The target was an adhesin from Jiulongibacter sediminis.

Target sequence: MVSFTETAKKKILEALSQPGISESYALRLGLSGGACAGKYIIGFDQKAADDDKYFIDGIPVIIAKKHLMYLMGKKVDYKTENNESFFGIE

Starting nanobody, numbered sequentially along the chain: QVQLQESGGGLVQAGGSLRLTCALSERLRFVYIHGWFRQPPGKEREFVASLNMFDGSTHYTDSVKGRFTISRDNAENTLYLQMNSLKTEDTAVYYCAATYIVNPRSAEDYDYWGQGTQVTVSS

Backbone model:
């Protein structure tokens, strides 16, 4: 299953606590549909019919069924590079 | 399908101001990063500004720092670009954009785009 660093977990839980995010939102993890690269995606979204929902470290997570195999064993981190902060999945 | 729609472009004299508006579809309400790009005449699309939904941080290309402000109204599901002290070099088609891609570094890393709005700055 996917795991989170403490830095990533803190950032995600803080963001989920913001006003305007309803309980119907969860953290989407997946891959871009683009033909090149297969880039990882992250963000808040509502569950769709092709998703499964998980609870990982208290985080509600949604993953499309077809993406799950590519996320198994991956670690989500929140990094700073060139004075800009962003998520990484490795 | 997910949609973004820009508005607020037009003709303005150098030194003037414009506020661009981007209406976001409901699905993009809490995307990872919102952005603005522009395409000057005869040039490739270039980054202008971004807003990280997770920490509220903003980033700007150097040529617009201090003059442009990106912001978002979650209640209206709307992204803004306030453009002050406009210069003729700011003439371009402006695009709002959004992405879920983990480490977006360029326009190729943005999944969702509006159709663009023309900004023309006359001297």
């Amino acid at each position: 299953m996917v795991s989170f660093t403490e830095t990533a977990k803190k950032k995600i839980l803080e963001a989920l606590s913001q006003p305007g995010i309803s309980e119907s939102y969860a953290l989407r993890l997946g891959l871009s549909g683009g033909a090149c690269a297969g880039k990882y995606i992250i963000g808040f979204d509502q569950k769709a019919a092709d998703d499964d929902k998980y609870f990982i470290d208290g985080i509600p997570v949604i993953i499309a069924k077809k993406h799950l195999m590519y996320l198994m064993g991956k670690k989500v981190d929140y990094k700073t590079e060139n004075n800009e902060s962003f998520f990484g999945i490795e | 399908q997910v949609q973004l729609q820009e508005s607020g472009g037009g003709l303005v004299q150098a030194g003037g101001s414009l506020r661009l508006t981007c209406a976001l579809s409901e699905r993009l309400r809490f995307v990872y990063i919102h952005g603005w790009f522009r395409q000057p005449p005869g040039k490739e699309r270039e980054f202008v500004a971004s807003l990280n939904m997770f920490d509220g941080s903003t980033h700007y290309t150097d040529s617009v720092k201090g003059r442009f402000t990106i912001s978002r109204d979650n209640a209206e599901n709307t992204l803004y670009l306030q453009m002050n002290s406009l210069k003729t070099e700011d003439t371009a088609v402006y695009y709002c954009a959004a992405t879920y891609i983990v480490n977006p570094r360029s326009a190729e890393d943005y999944d969702y785009w509006g159709q663009g709005t023309q900004v023309t700055v006359s001297s």

All structures were modelled, and every effect on binding is a computational judgement of the predicted interface, not a measurement.

The first step applied F54V to CDR2 of the starting nanobody, the initial baseline. F54 had packed against target I12, A15, L27, G43, F44 and F87. The mutation was predicted to weaken binding greatly and was discarded. Valine reached only F44 and F87, probably being too short to fill this hydrophobic pocket, and binder N52 lost its hydrogen bonds to the target.

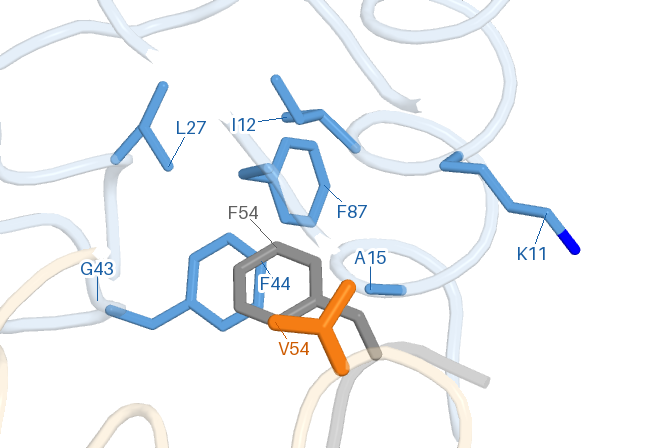
F54V (old side chain gray, new one orange) with target K11, I12, A15, L27, G43, F44 and F87 (blue). The close-ups each come from a single predicted structure, whose polar contacts are dashed; the text goes by what most predictions agree on, which may be fewer bonds.

Y32V altered a CDR1 tyrosine that lay against target I42 and F87 and hydrogen-bonded to the F87 backbone. This variant was expected to be a much weaker binder and was dropped. Valine touched I42 alone, suggesting that the ring, the hydrogen bond or both mattered.

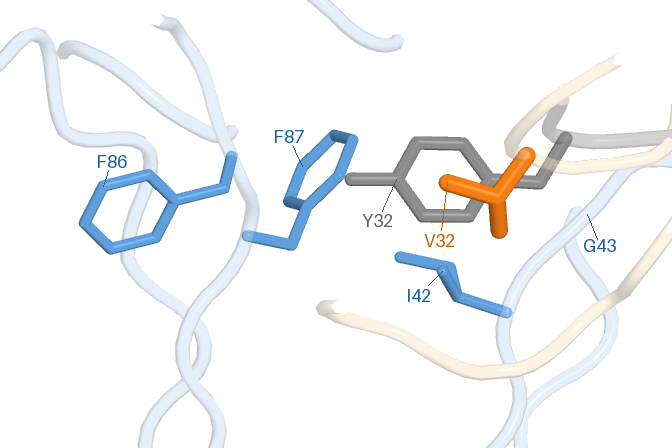
Y32V with target I42, G43, F86 and F87.

H59Y replaced a CDR2 histidine that only grazed target E84. Predicted binding was essentially unchanged, and the baseline stood. The tyrosine packed on E84 and hydrogen-bonded to the backbone of target N83 and S85, but these contacts brought no evident benefit.

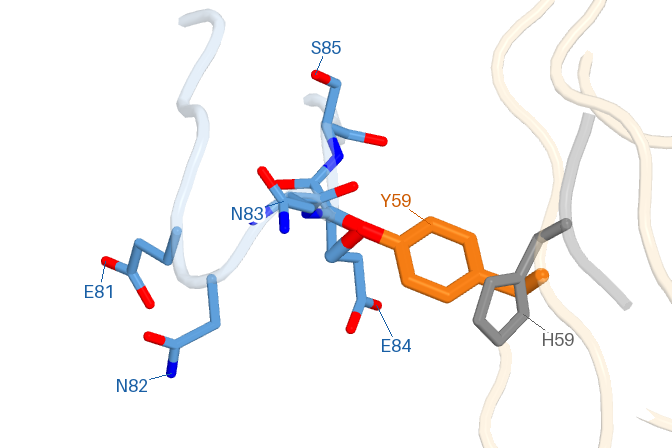
H59Y with target E81, N82, N83, E84 and S85.

Y32H+Y100E paired another change at Y32 with one in CDR3, where Y100 packed along target I41, I42 and G43 and hydrogen-bonded to the backbone of I42 and F44. The pair was predicted to diminish binding and was not kept. Histidine lost F87, while glutamate retained only the I41 contact and the I42 backbone bond. An acid near target D45 may also have been unfavorable, although the two effects could not be separated.

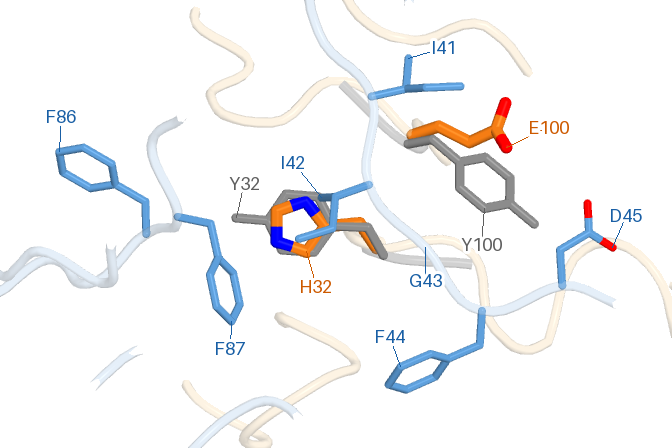
Y32H+Y100E with target I41, I42, G43, F44, D45, F86 and F87.

In V31A+N103S, the CDR1 valine had made marginal contact with target F44, and the CDR3 asparagine had rested on target F86. The double mutant was expected to be a stronger binder and became the baseline. A31 remained a light contact, whereas S103 hydrogen-bonded to the target F87 backbone. Smaller side chains may have let the loops seat better, but neither mutation was tested alone.

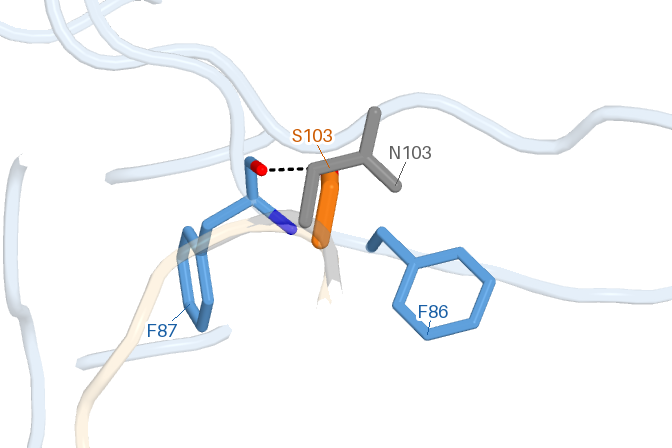
N103S with target F86 and F87.

Y100N+D109S changed two CDR3 residues: Y100, which in this baseline also touched target D45, and D109, which formed a salt bridge with target K39. Little change in binding was predicted, so neither was adopted. Asparagine held on to I41 and I42, including the backbone bond, and serine hardly reached K39. A new salt bridge between binder R105 and target E84 may have offset the losses.

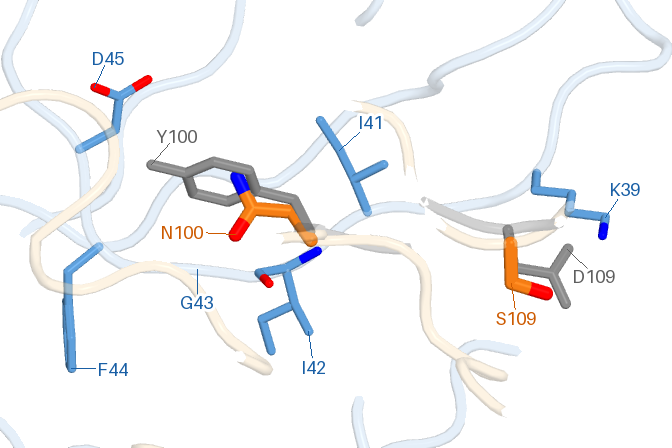
Y100N+D109S with target K39, I41, I42, G43, F44 and D45.

F54V was then applied to the current baseline, in which F54 touched target K11 as well as its earlier partners. The mutation was again predicted to diminish binding sharply and was rejected. Valine kept only target F44 and F87, so the need for a large side chain appeared to hold in both backgrounds.

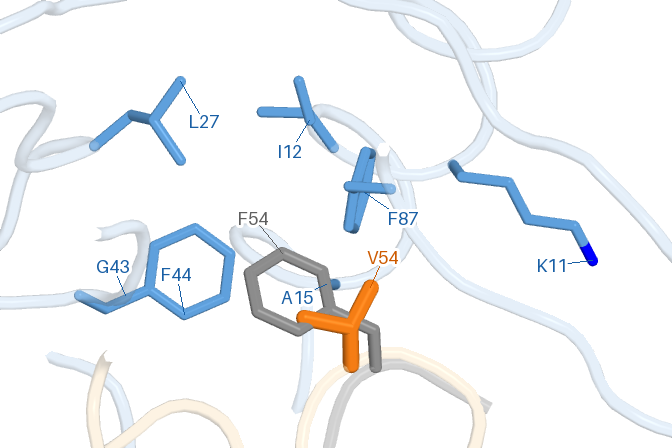
F54V with target K11, I12, A15, L27, G43, F44 and F87.

H59Y was also revisited, with the histidine now packed against target E84. The variant was expected to bind about as well as the baseline and was set aside. Tyrosine simply reproduced that packing, consistent with a tolerant position.

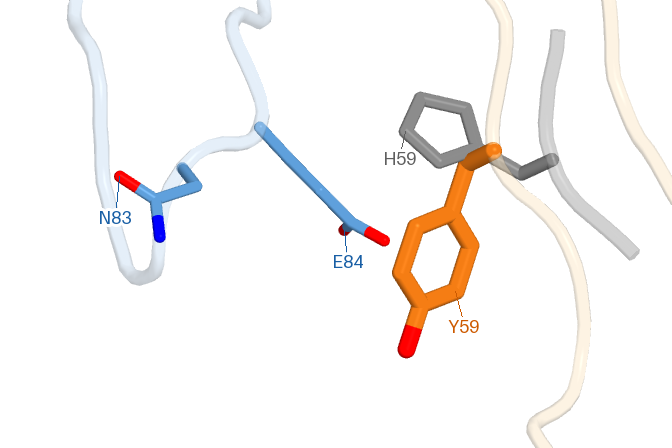
H59Y with target N83 and E84.

Y100R replaced the tyrosine lying along target I41, I42, G43 and D45. It was predicted to boost binding and was carried forward. Arginine preserved that packing and the hydrogen bonds to the I42 and F44 backbone, and it added a salt bridge with D45. Its long side chain probably stood in for the ring while delivering a complementary charge.

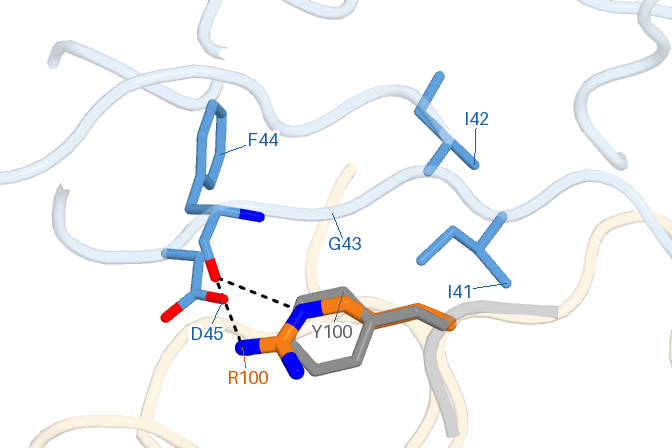
Y100R with target I41, I42, G43, F44 and D45.

S103H exchanged the serine that hydrogen-bonded to the target F87 backbone. No appreciable effect on binding was predicted, and serine stayed. Histidine gave up the bond and packed on target F86, so that bond was apparently replaceable.

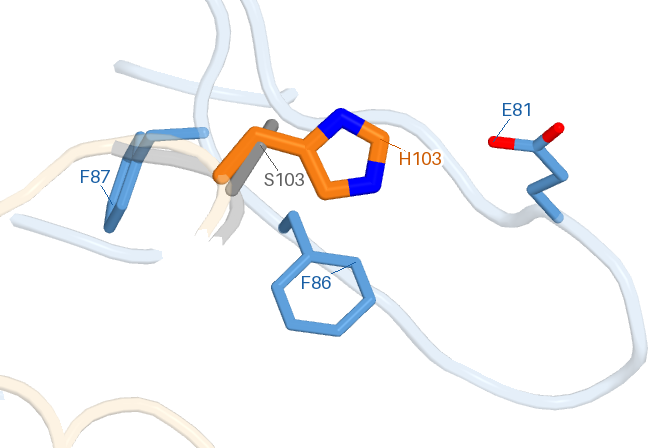
S103H with target E81, F86 and F87.

R100K substituted another basic residue for the arginine spanning target I41 to D45. The lysine variant was expected to be a weaker binder, and arginine was retained. The D45 salt bridge and I42 backbone bond survived, but packing shrank to I41, the F44 bond disappeared, and the charge lay close to target R28. Positive charge alone thus seemed insufficient, with its placement and the shape of the side chain likely to matter too.

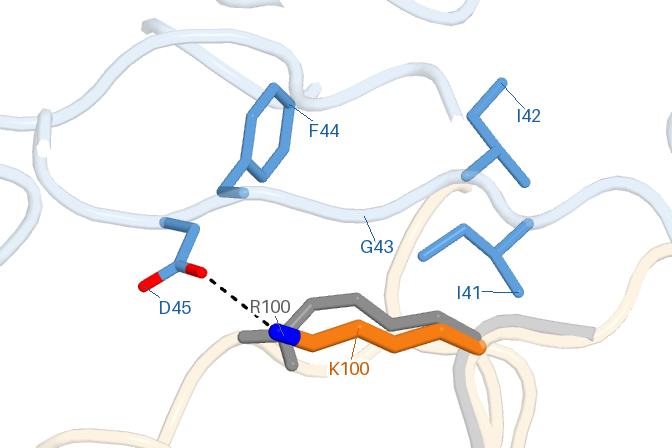
R100K with target I41, I42, G43, F44 and D45.

E26I+F30S altered CDR1, where E26 hydrogen-bonded to target Y25, and F30 packed against target G20, I21, Y25 and F44 while pairing with the F44 backbone. Together they were predicted to weaken binding severely and were discarded. Isoleucine made no stable contact, serine engaged only F44, and binder R27 lost its salt bridge to target D45. Loss of the grip around Y25 was a plausible cause, though it could not be assigned to either mutation.

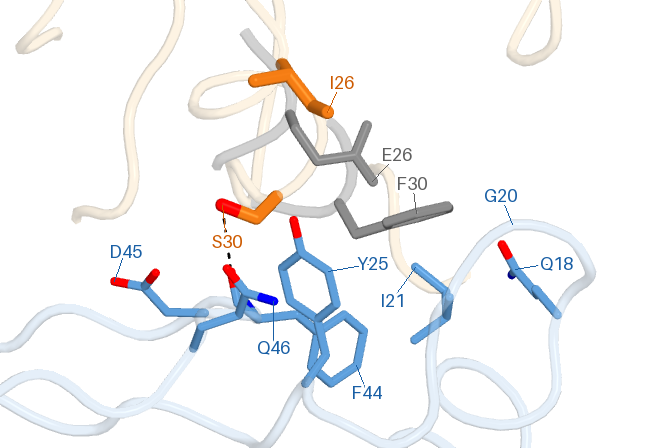
E26I+F30S with target Q18, G20, I21, Y25, F44, D45 and Q46.

N52K+F54L combined a change at the pocket-filling F54 with one at its CDR2 neighbor N52, which hydrogen-bonded to target Y78 and the S85 backbone. The result was expected to be a far weaker binder and was not pursued. Lysine lost Y78 but gained a salt bridge with target E84 and packing on F86. Leucine touched target I42, F44 and F87 but, like valine, missed I12, A15 and L27. An underfilled pocket would fit the earlier steps, although lysine may have contributed.

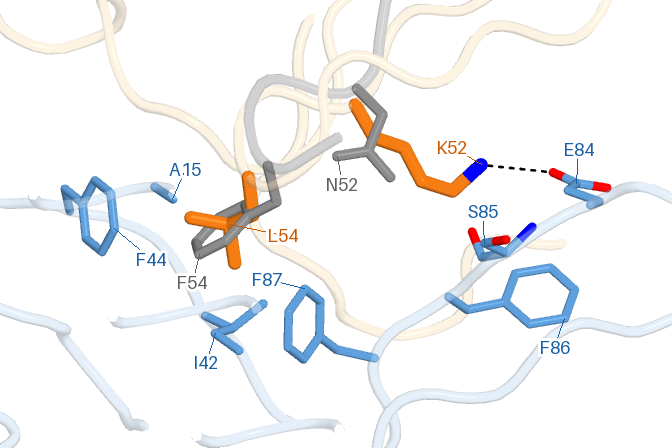
N52K+F54L with target A15, I42, F44, E84, S85, F86 and F87.

D111R reversed the charge of a CDR3 residue that only brushed target S32 and I41. This was predicted to strengthen binding, and the variant became the baseline. Arginine hydrogen-bonded to target S32, probably helped by its longer reach. Elsewhere, binder framework residue R72 gained a hydrogen bond to target Q18.

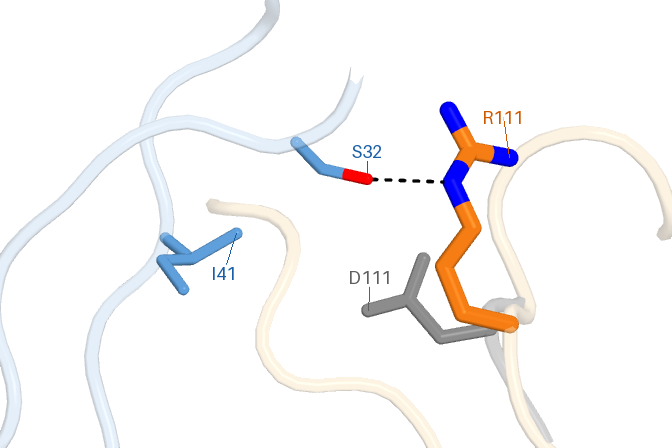
D111R with target S32 and I41.

Y32F removed the hydroxyl from the binder tyrosine that contacted target I42 and F87. Despite its small size, the mutation was predicted to diminish binding greatly, and tyrosine was kept. Phenylalanine held no persistent target contact, and the salt bridge from binder R27 to target D45 vanished. The hydroxyl's bond to the F87 backbone may therefore have been what held the ring in place.

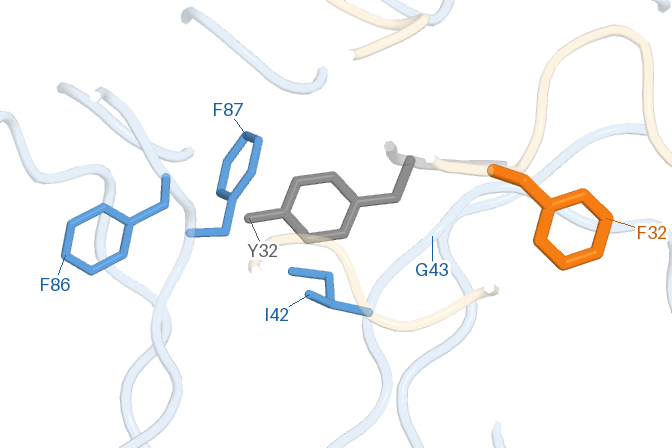
Y32F with target I42, G43, F86 and F87.

R27F+R100L replaced both arginines that formed salt bridges with target D45, of which R27, in CDR1, also sat near the like charge of target R28. A much weaker binder was expected, and the baseline was left unchanged. Phenylalanine merely packed on D45, and leucine kept only its contacts with target I41 and I42. Flanking the acid with hydrophobic groups in place of its charged partners probably outweighed any relief of repulsion, though the individual costs were unresolved.

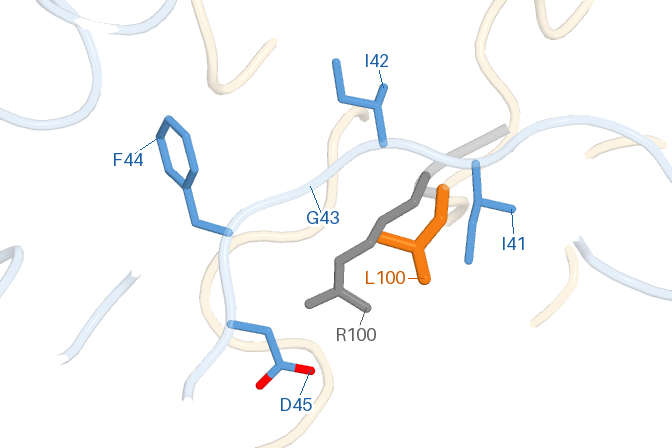
R100L with target I41, I42, G43, F44 and D45.

Y32R put a basic side chain in place of the tyrosine bound to target I42 and F87. It was predicted to weaken binding drastically and was rejected. The complex could not be modelled with confidence, so no contacts were available to explain the result, although a charge would be expected to suit this hydrophobic surface poorly.

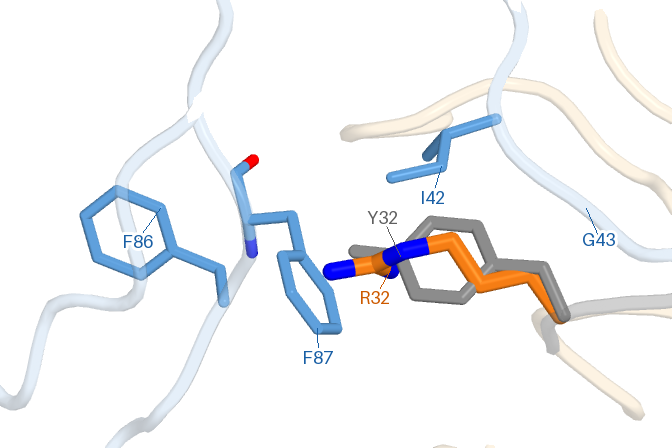
Y32R with target I42, G43, F86 and F87.

The best design carried V31A+Y100R+N103S+D111R. Its interface was modelled with confidence, and it was expected to be a much stronger binder than the starting nanobody.

Final sequence: QVQLQESGGGLVQAGGSLRLTCALSERLRFAYIHGWFRQPPGKEREFVASLNMFDGSTHYTDSVKGRFTISRDNAENTLYLQMNSLKTEDTAVYYCAATRIVSPRSAEDYRYWGQGTQVTVSS

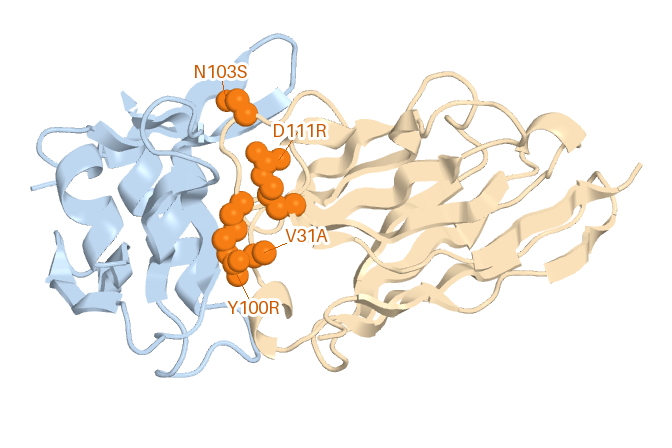
The final complex, with the target in pale blue, the binder in pale orange and the side chains that differ from the start as orange spheres.

Overall, the predictions favored a binder with two aromatic anchors: phenylalanine at 54, filling the target pocket between I12, A15, L27, F44 and F87, and tyrosine at 32, lying on target I42 and F87 and bonding to the F87 backbone. Binder F30, R100 and V102 made backbone hydrogen bonds along the target strand from Y40 to F44. Arginine was preferred at 100, where it combined packing with a salt bridge to target D45, and it improved on aspartate at 111, where it reached target S32. Alanine at 31 and serine at 103 were favored as a pair, while 59 accepted tyrosine and 103 accepted histidine.

The predictions argued against smaller aliphatic residues at 54, every tested replacement of Y32, and lysine in place of R100. On the less specific evidence of double mutants, they also favored keeping E26 and F30 against target Y25 and retaining basic partners for target D45.